# Tuning an antibody against a Streptomyces MazG protein

The starting design is an antibody Fv, a pair of heavy-chain and light-chain variable domains, modelled against helices and loops on its target. That target is a Streptomyces protein containing a putative catalytic core domain of the NTP pyrophosphohydrolase MazG.

Target sequence: MISPEQWSTIRDLVAWLNAENGYSPDEISLRILKLSEEVGEAAQAWIGVRGQNPRKGVTHTTTDVADELCDVIVTAAVALASISDDPEEHLRAKLAKIASRPRTPETVTA

Starting design: VH: QVQLQESGPGLVAPSQSLSITCTVSGFSLTDYGVNWVRQPPGKGLEWLGMITDGGTLYYNSALKSRLSISKDNSKSQVFLKMNSLHTDDTARYYCARDQRWVIDYWGQGTTVTVSS VL: DIVLTQSPASLSASVGETVTITCRASGNAFASLAWYQQKQGKSPQLLVYYAKQLADGVPSRFSGSGSGTQYSLKINSLQPDDFGSYYCQHLNYPKTFGGGTKLEIK

Computed backbone of the complex, before any changes:
């Protein structure tokens, strides 16, 4: 779970973005869209770990991938805090719902 | 159309408890938080606490031991309770809507006088 | 807790002048700062949020600025309706208000 102190830091990041860019619907759309960019960077880092491009070879480490995944998490938290007054409670409730899901084959055939 | 209206006792004796009800309209308490702020006569504003749309509570640390904030989403009401009143608690009490941690709409306030 | 120190505590100015009110935070406020106007006998009204975003319906002659520990509210071309008290506020927990600035017209 993101700690209360970490949520306070995320609120500071949101306040800074709001100060610089505002928080119009267009700006909020861009904060959400930025997730696609960060996911792409995580994918690029993993391709670099695997050396899939034979001209480039291995270009990244698993530390690079972890850093990019952290950027995805922070970007998502900033976006959530931009549209919710209580992002911590929202995440808690969502995780509780996920934890209560059946893990049997009938959930696959719904 | 966003409105907040405070309703309180007016006059309260020292050592007793204060209860104020904030009735809101034009928005849902499941979508917005509410702050409580007071203003002693001729003085500045003091933040008392907040209840978020999700029900999370934040209190002014200096007053936390005497404060209780709660709400009833279905009645569109937010409640402030303050125990162990002193004459220094005489003030105009406001409830105010919170959006993204910004106080954007204020009630008209209700005056509470703490006197024997 | 972030302590906000407003200056000046009171200010007299003429219609048409430009005034600046300052708010100093005891630590980095990260632009989590709002400005309110309170006319005598009335509830406060939001002017500026996140340091420099103008609230809906507020005239463009009002502007906020600042970062870190130093923030300002500027009122260009002062109008008779602008007198009253002005408060800055730290938006993040714990929320705190500055001591206020009383603006009087000469």
């Amino acid at each position: 779970m993101i700690s209360p102190e970490q949520w306070s830091t995320i609120r500071d990041l949101v306040a800074w973005l709001n100060a610089e860019n505002g928080y119009s619907p267009d700006e909020i759309s861009l904060r959400i869209l930025k997730l696609s960019e960060e996911v792409g960077e995580a994918a690029q880092a993993w391709i670099g770990v695997r050396g899939q491009n034979p001209r480039k070879g291995v270009t990244h480490t698993t530390t690079d991938v972890a850093d990019e995944l952290c950027d995805v998490i922070v970007t998502a938290a900033v976006a959530l805090a931009s549209i919710s007054d209580d992002p911590e409670e929202h995440l808690r409730a969502k995780l509780a719902k996920i934890a209560s899901r059946p893990r049997t084959p009938e959930t696959v055939t719904a | 159309q966003v409105q907040l209206q405070e309703s309180g006792p007016g006059l309260v004796a020292p050592s007793q408890s204060l209860s104020i009800t904030c009735t809101v309209s034009g928005f849902s308490l499941t979508d917005y938080g509410v702050n409580w702020v007071r203003q002693p006569p001729g003085k500045g504003l003091e933040w008392l606490g907040m209840i978020t749309d999700g029900g999370t509570l934040y209190y002014n640390s200096a007053l936390k031991s005497r404060l209780s904030i709660s709400k009833d989403n279905s009645k569109s009401q937010v409640f402030l309770k303050m125990n162990s009143l002193h004459t220094d608690d005489t003030a105009r009490y406001y409830c105010a809507r919170d959006q993204r941690w910004v106080i954007d709409y204020w009630g008209q306030g209700t005056t509470v006088t703490v006197s024997s | 807790d972030i302590v906000l120190t407003q200056s000046p505590a009171s200010l007299s100015a003429s219609v048409g002048e430009t005034v600046t009110i300052t708010c100093r935070a005891s630590g980095n406020a990260f632009a989590s700062l709002a400005w309110y106007q309170q006319k005598q006998g009335k509830s406060p009204q939001l002017l500026v949020y996140y340091a420099k975003q103008l609230a809906d319906g507020v005239p463009s002659r009002f502007s906020g600025s600042g970062s870190g520990t130093q923030y300002s509210l500027k009122i260009n071309s002062l109008q008779p309706d602008d007198f009253g008290s002005y408060y800055c506020q730290h938006l993040n927990y714990p929320k705190t208000f500055g001591g206020g600035t009383k603006l009087e017209i000469k």

Residues are numbered sequentially along each chain, not by an antibody scheme. The heavy chain's CDR-H2 and CDR-H3 loops meet an acidic target loop carrying Asp85 and Asp86, and CDR-H3 also reaches target Arg11. The light chain lies along the target helix from Ser8 to Glu20 and against Tyr23 just beyond it.

Each round makes one change to the incumbent, the best design so far. All structures and binding effects here are computed predictions, not experimental findings.

## Around the target's Arg11 and acidic loop

In round 1, the light-chain S32T change is predicted to hurt binding. Ser32, in CDR-L1, only grazes target Asp12 and Ala15. Threonine keeps the hydroxyl and adds a methyl group, yet the variant cannot be placed confidently on the target. Crowding is possible, but such faint contacts do not establish a cause. Serine stays.

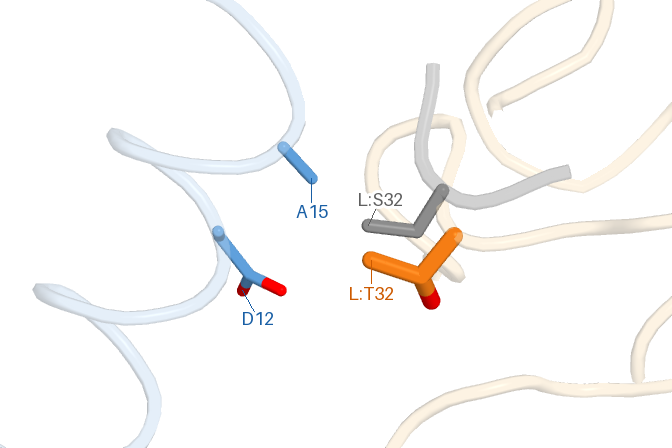
Light-chain S32T, with the old side chain in gray, the new one in orange, and target Asp12 and Ala15 in blue. Here and below, any dashes link polar atoms that lie close in one sampled model; the discussion ignores those that don't recur across predictions.

Round 2's variant, heavy-chain W101S, is expected to hold the target more weakly than the incumbent does. Trp101, in CDR-H3, rests against target Arg11, and a broad aromatic ring makes a good partner for arginine's flat, charged end. Serine probably offers too little surface to replace it, though the model gives no dependable structure to check. Tryptophan is retained.

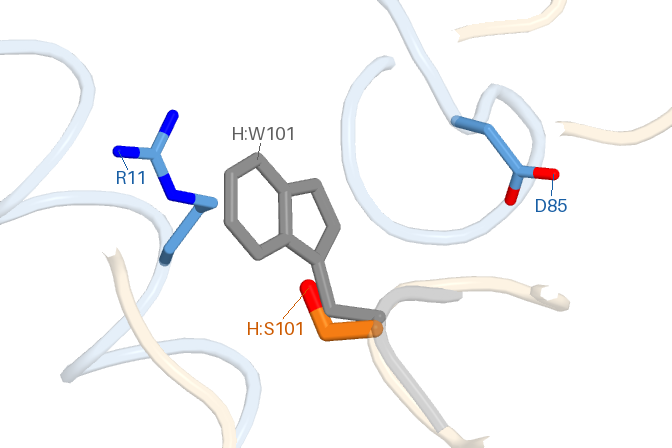
Heavy-chain W101S laid onto the earlier design's pose, with target Arg11 and Asp85.

As a result of heavy-chain T56D in round 3, predicted affinity decreases. Thr56, in CDR-H2, hydrogen-bonds to target Asp86. The variant's placement is uncertain, but aspartate would trade a hydrogen-bond donor for a negative charge beside an acidic residue, making repulsion a plausible cause. The change is dropped.

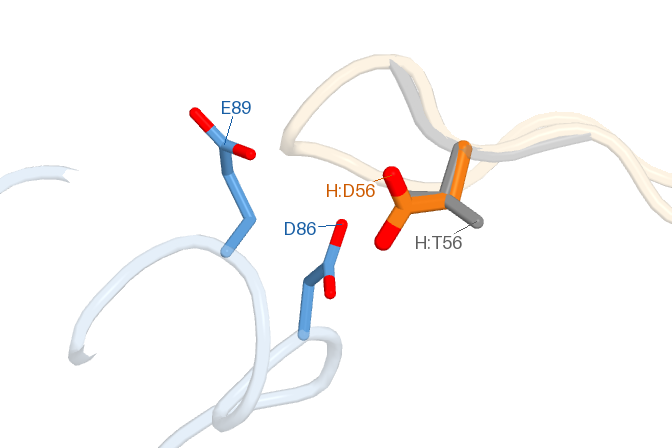
Heavy-chain T56D laid onto the earlier design's pose, with target Asp86 and Glu89.

The heavy-chain R100V change in round 4 is roughly neutral for modelled binding. Arg100, in CDR-H3, forms a salt bridge with target Asp85, leans on Ile83 and hydrogen-bonds to the backbone of Ser82 and Ile83. Valine keeps only the hydrogen bond from its own backbone to target Asp85, while the backbone of heavy-chain Gly33 gains one to the same residue. That may compensate, or the arginine side chain may be worth less than its contacts suggest. The starting design remains the incumbent.

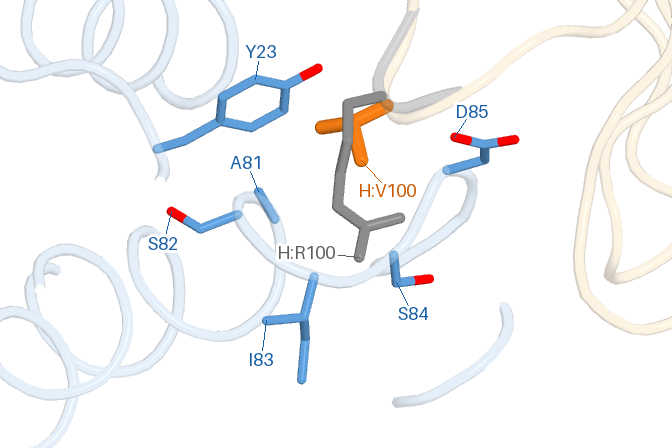
Heavy-chain R100V beside target Tyr23 and the stretch from Ala81 to Asp85.

In round 5's heavy-chain Y58R variant, the computed bond with the target is stronger than in the incumbent. Tyr58, in CDR-H2, merely brushes target Arg11. Arginine reaches target Glu88 and forms a salt bridge, which apparently outweighs having its positive charge near Arg11.

The surroundings adjust too. Heavy-chain Trp101 gains packing against target Val14 and Ala81, and light-chain Tyr93 against target Arg11. Meanwhile, heavy-chain Arg100 and light-chain Gln53 lose hydrogen bonds to the target backbone at Ile83 and Asn18, respectively. Y58R is carried forward.

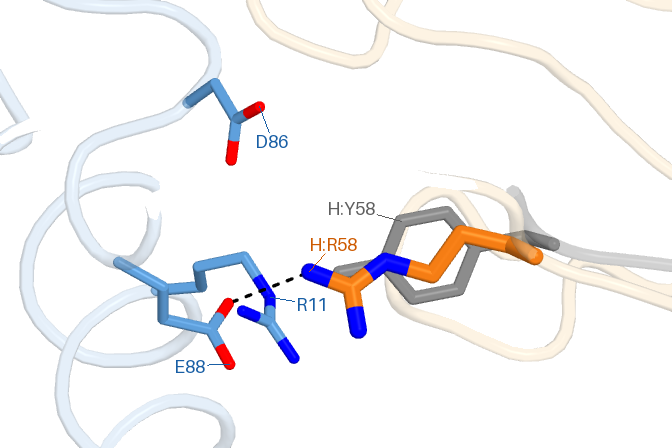
Heavy-chain Y58R with target Arg11, Asp86 and Glu88.

With heavy-chain T52K in round 6, expected affinity falls. Thr52, in CDR-H2, sits against target Asp86 and hydrogen-bonds to it. Lysine offers a complementary charge, but no reliable binding arrangement emerges. Its long side chain may not fit where a short hydroxyl-bearing one does, so threonine stays.

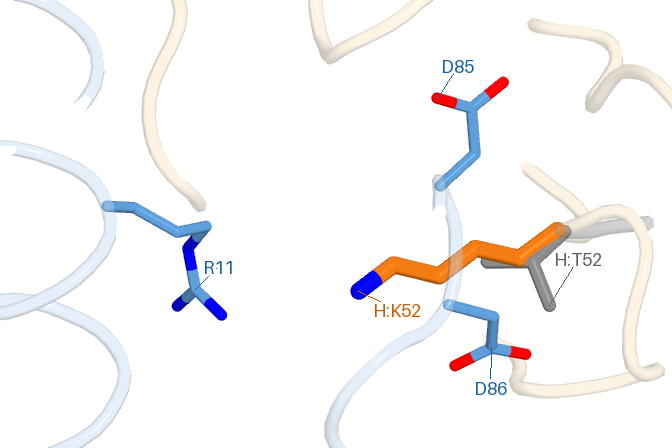
Heavy-chain T52K with target Arg11, Asp85 and Asp86.

## The CDR-L2 and CDR-H2 surfaces

In round 7, the light-chain Y50M change is predicted to hurt binding badly. Tyr50, in CDR-L2, spreads across target Ala15, Asn18, Ala19 and Tyr23. With methionine, the model cannot settle on how the antibody sits. A slender, flexible side chain is probably a poor substitute for a rigid ring on this surface, and the change is discarded.

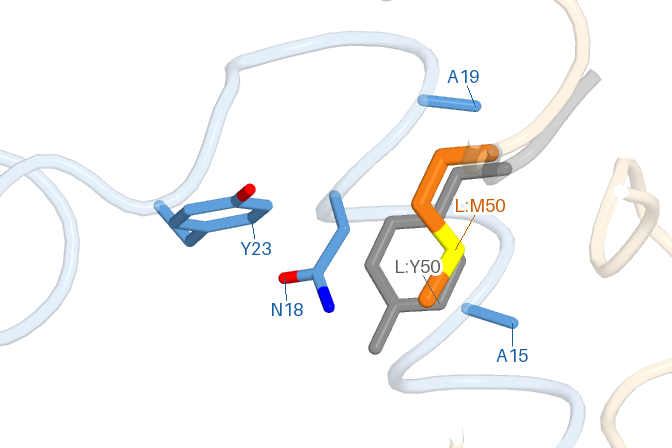
Light-chain Y50M with target Ala15, Asn18, Ala19 and Tyr23.

Round 8's variant, heavy-chain G54L, has a stronger modelled grip than the incumbent. Gly54, in CDR-H2, has no side chain and hardly reaches target Asp86 and Glu89. Leucine nestles against both, and against target His90. Even charged residues have carbon-rich portions to pack against, and covering these likely explains the gain. Leu54 joins Arg58 in the incumbent's heavy chain.

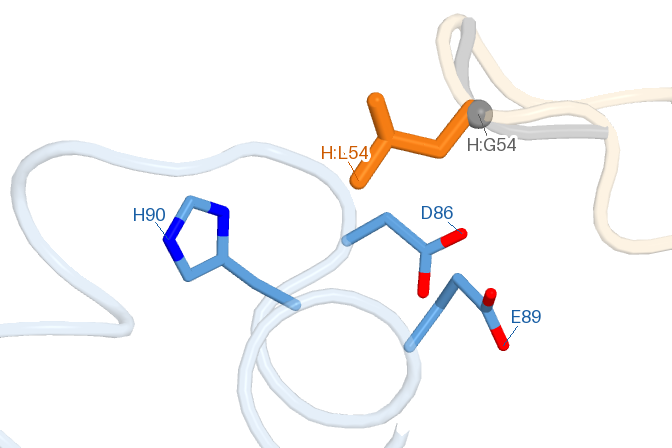
Heavy-chain G54L with target Asp86, Glu89 and His90.

As a result of heavy-chain R58L in round 9, predicted affinity drops sharply. The salt bridge to target Glu88 disappears, and leucine finds no lasting contact of its own. Heavy-chain Trp101 also loses its packing with target Ala81, light-chain Tyr93 its packing with target Arg11, and light-chain Tyr50 a hydrogen bond to target Asn18. Since arginine outperforms both tyrosine and leucine, this position seems to reward reach and positive charge over hydrophobic bulk. Arginine stays.

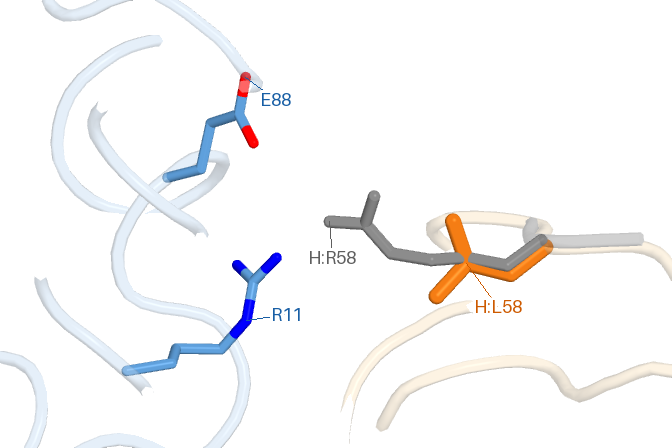
Heavy-chain R58L with target Arg11 and Glu88.

## The helix around target Ala19

The light-chain A31V change in round 10 is about neutral for computed binding. Ala31, in CDR-L1, skims target Ala15 and Ala19, whereas valine packs against target Trp16. Elsewhere, heavy-chain Asp53 is no longer close to the like charge of target Asp85, but light-chain Tyr50 loses its packing with target Tyr23. These effects may cancel, and valine is not adopted.

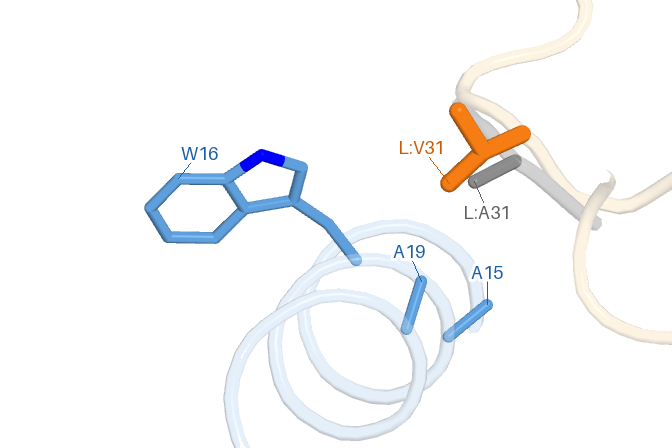
Light-chain A31V with target Ala15, Trp16 and Ala19.

In round 11's light-chain Q53H variant, binding is predicted to be stronger than in the incumbent. Like glutamine, histidine at this CDR-L2 position can hydrogen-bond to the target backbone at Asn18 and Ala19, and its ring adds packing against Ala19. Neighbouring light-chain Lys52 also gains a hydrogen bond to that alanine's backbone.

In exchange, light-chain Tyr49 and Tyr50 lose hydrogen bonds to target Tyr23 and Asn18, respectively, and heavy-chain Asp98 replaces Asp53 as the negative charge near target Asp85. A snugger fit at the end of the helix plausibly tips the balance. Q53H is carried forward.

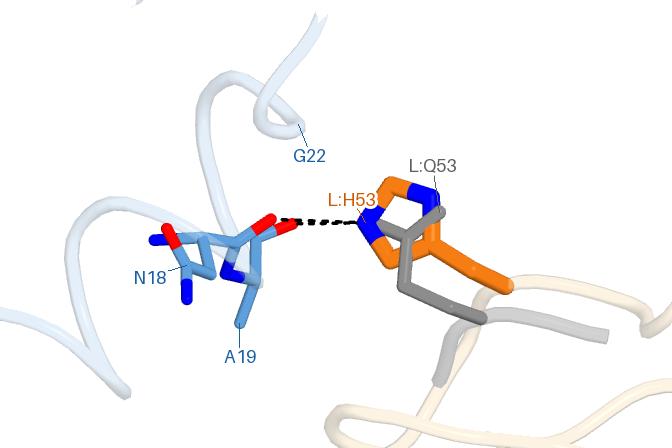
Light-chain Q53H with target Asn18, Ala19 and Gly22.

Following light-chain Y50F in round 12, modelled affinity decreases. Phenylalanine lacks only tyrosine's hydroxyl and still covers target Ala15, Asn18, Ala19 and Tyr23. However, light-chain His53 loses its packing against Ala19. Near target Asp85, heavy-chain Arg100 gains a salt bridge and heavy-chain Asp53 returns in place of Asp98. These mixed shifts do not clearly explain the loss, particularly as the incumbent's tyrosine shows no hydrogen bond to the target. Tyrosine is kept.

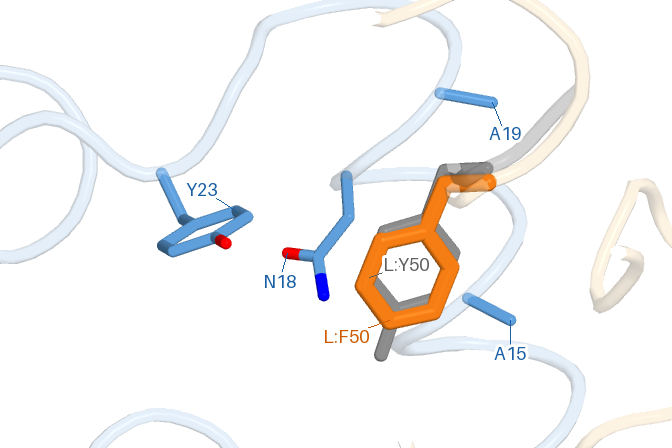
Light-chain Y50F with target Ala15, Asn18, Ala19 and Tyr23.

In round 13, the light-chain H53F change is expected to hurt binding. Phenylalanine lies against target Asn18 and Ala19 but cannot make histidine's hydrogen bonds to their backbone, and light-chain Tyr50 loses its packing with Ala19. Heavy-chain Arg100 leaves target Tyr23 for packing with Ile83 and a salt bridge with Asp85, which does not rescue the variant. The helix end appears to prefer a ring that can also hydrogen-bond, so histidine stays.

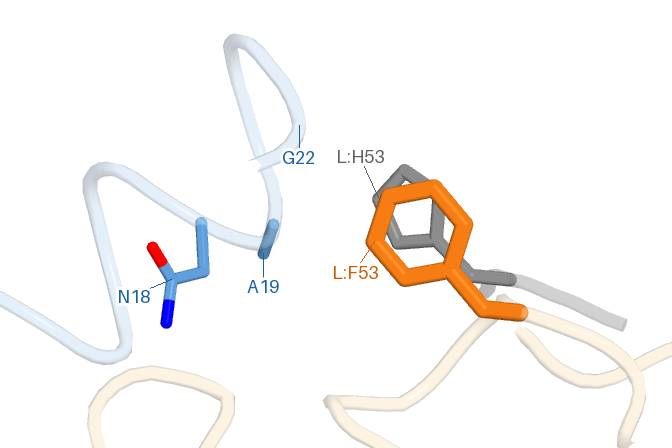
Light-chain H53F with target Asn18, Ala19 and Gly22.

## Target Asp86, Trp16 and Tyr23

In round 14's heavy-chain T52S variant, the predicted bond with the target is about as strong as in the incumbent. Serine preserves both the hydrogen bond and the packing with target Asp86. Together with the lysine result, this suggests that a small side chain with a hydroxyl matters here, while threonine's methyl is dispensable. The incumbent is unchanged.

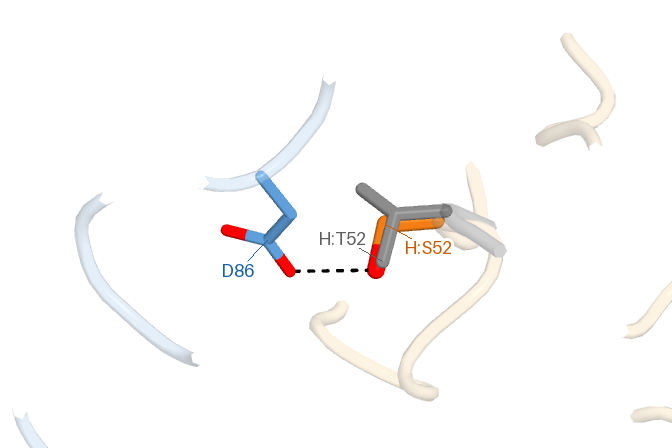
Heavy-chain T52S beside target Asp86.

With light-chain F30W in round 15, computed affinity holds. Phe30, in CDR-L1, rests on target Asp12. The larger tryptophan keeps that contact and extends to target Trp16, but the added aromatic surface brings no clear benefit. Phenylalanine remains.

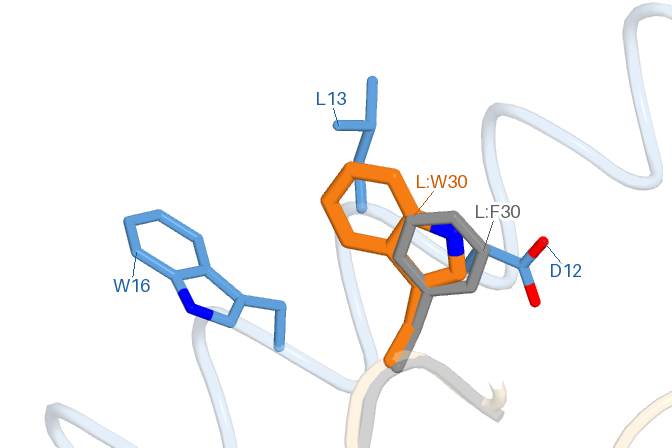
Light-chain F30W with target Asp12, Leu13 and Trp16.

The light-chain A31F change in round 16 is essentially neutral for predicted binding. Alanine makes only glancing contact with target Ala19, while phenylalanine presses against both Ala19 and Trp16. As with A31V and F30W, reaching target Trp16 earns nothing obvious, perhaps because the contact stays too exposed to water to contribute much. Alanine is retained.

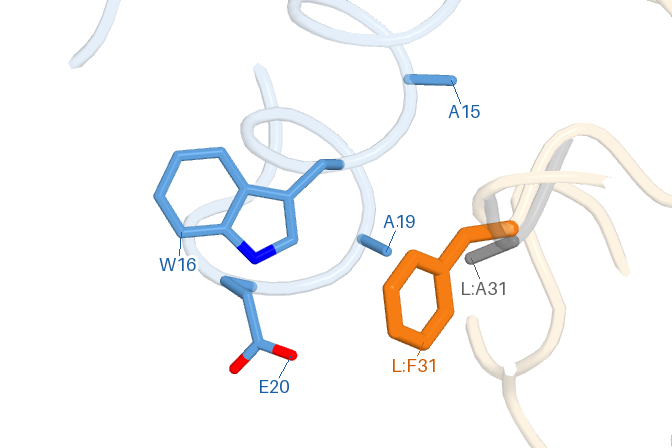
Light-chain A31F with target Ala15, Trp16, Ala19 and Glu20.

Round 17's variant, light-chain Y49Q, is modelled to bind about as tightly as the incumbent. Tyr49, a framework residue next to CDR-L2, packs against target Tyr23, and glutamine hydrogen-bonds to it instead. Light-chain His53 picks up packing with Tyr23 as heavy-chain Arg100 gives it up. One set of contacts seems to substitute for another, and the change is not kept.

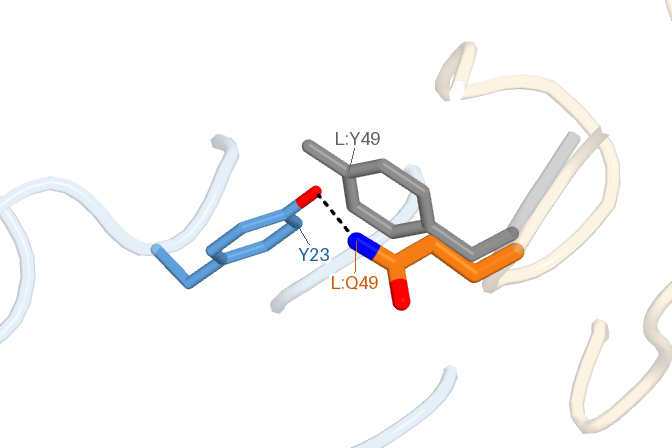
Light-chain Y49Q beside target Tyr23.

## The whole interface

The best design carries heavy-chain Y58R and G54L together with light-chain Q53H. It is predicted to bind far better than the starting design, although confidence in its modelled interface is only moderate.

Final design: VH: QVQLQESGPGLVAPSQSLSITCTVSGFSLTDYGVNWVRQPPGKGLEWLGMITDLGTLRYNSALKSRLSISKDNSKSQVFLKMNSLHTDDTARYYCARDQRWVIDYWGQGTTVTVSS VL: DIVLTQSPASLSASVGETVTITCRASGNAFASLAWYQQKQGKSPQLLVYYAKHLADGVPSRFSGSGSGTQYSLKINSLQPDDFGSYYCQHLNYPKTFGGGTKLEIK

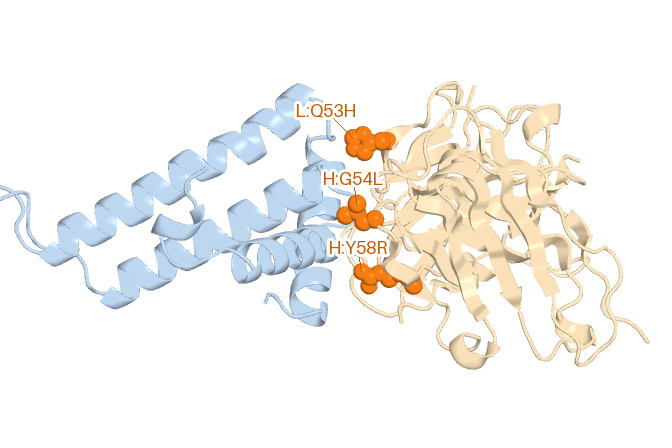
The final complex, with the target in pale blue, the antibody in pale orange and the side chains that differ from the start as orange spheres.

Around the target's acidic patch, the predictions favor a specific side chain for each CDR-H2 position. Heavy-chain 58 suits a long, positive residue that reaches target Glu88, and heavy-chain 54 suits a hydrophobic one such as leucine against target Asp86, Glu89 and His90. Next to Asp86, short hydroxyl-bearing residues do best: threonine or serine at heavy-chain 52, and threonine at 56. In CDR-H3, a large aromatic at heavy-chain 101 is favored against target Arg11.

At the helix end around target Ala19, the predictions favor tyrosine at light-chain 50 and histidine, which both packs and hydrogen-bonds, at light-chain 53. Heavy-chain 100 and light-chain 30, 31 and 49 tolerate the replacements tried, and extra bulk toward target Trp16 brings no predicted gain.

The changes to avoid, on this modelled evidence, are lysine at heavy-chain 52, an acid at heavy-chain 56, loss of the charge at heavy-chain 58 and a small residue at heavy-chain 101. In the light chain, they are methionine at 50, phenylalanine at 53, and even the conservative-looking S32T and Y50F.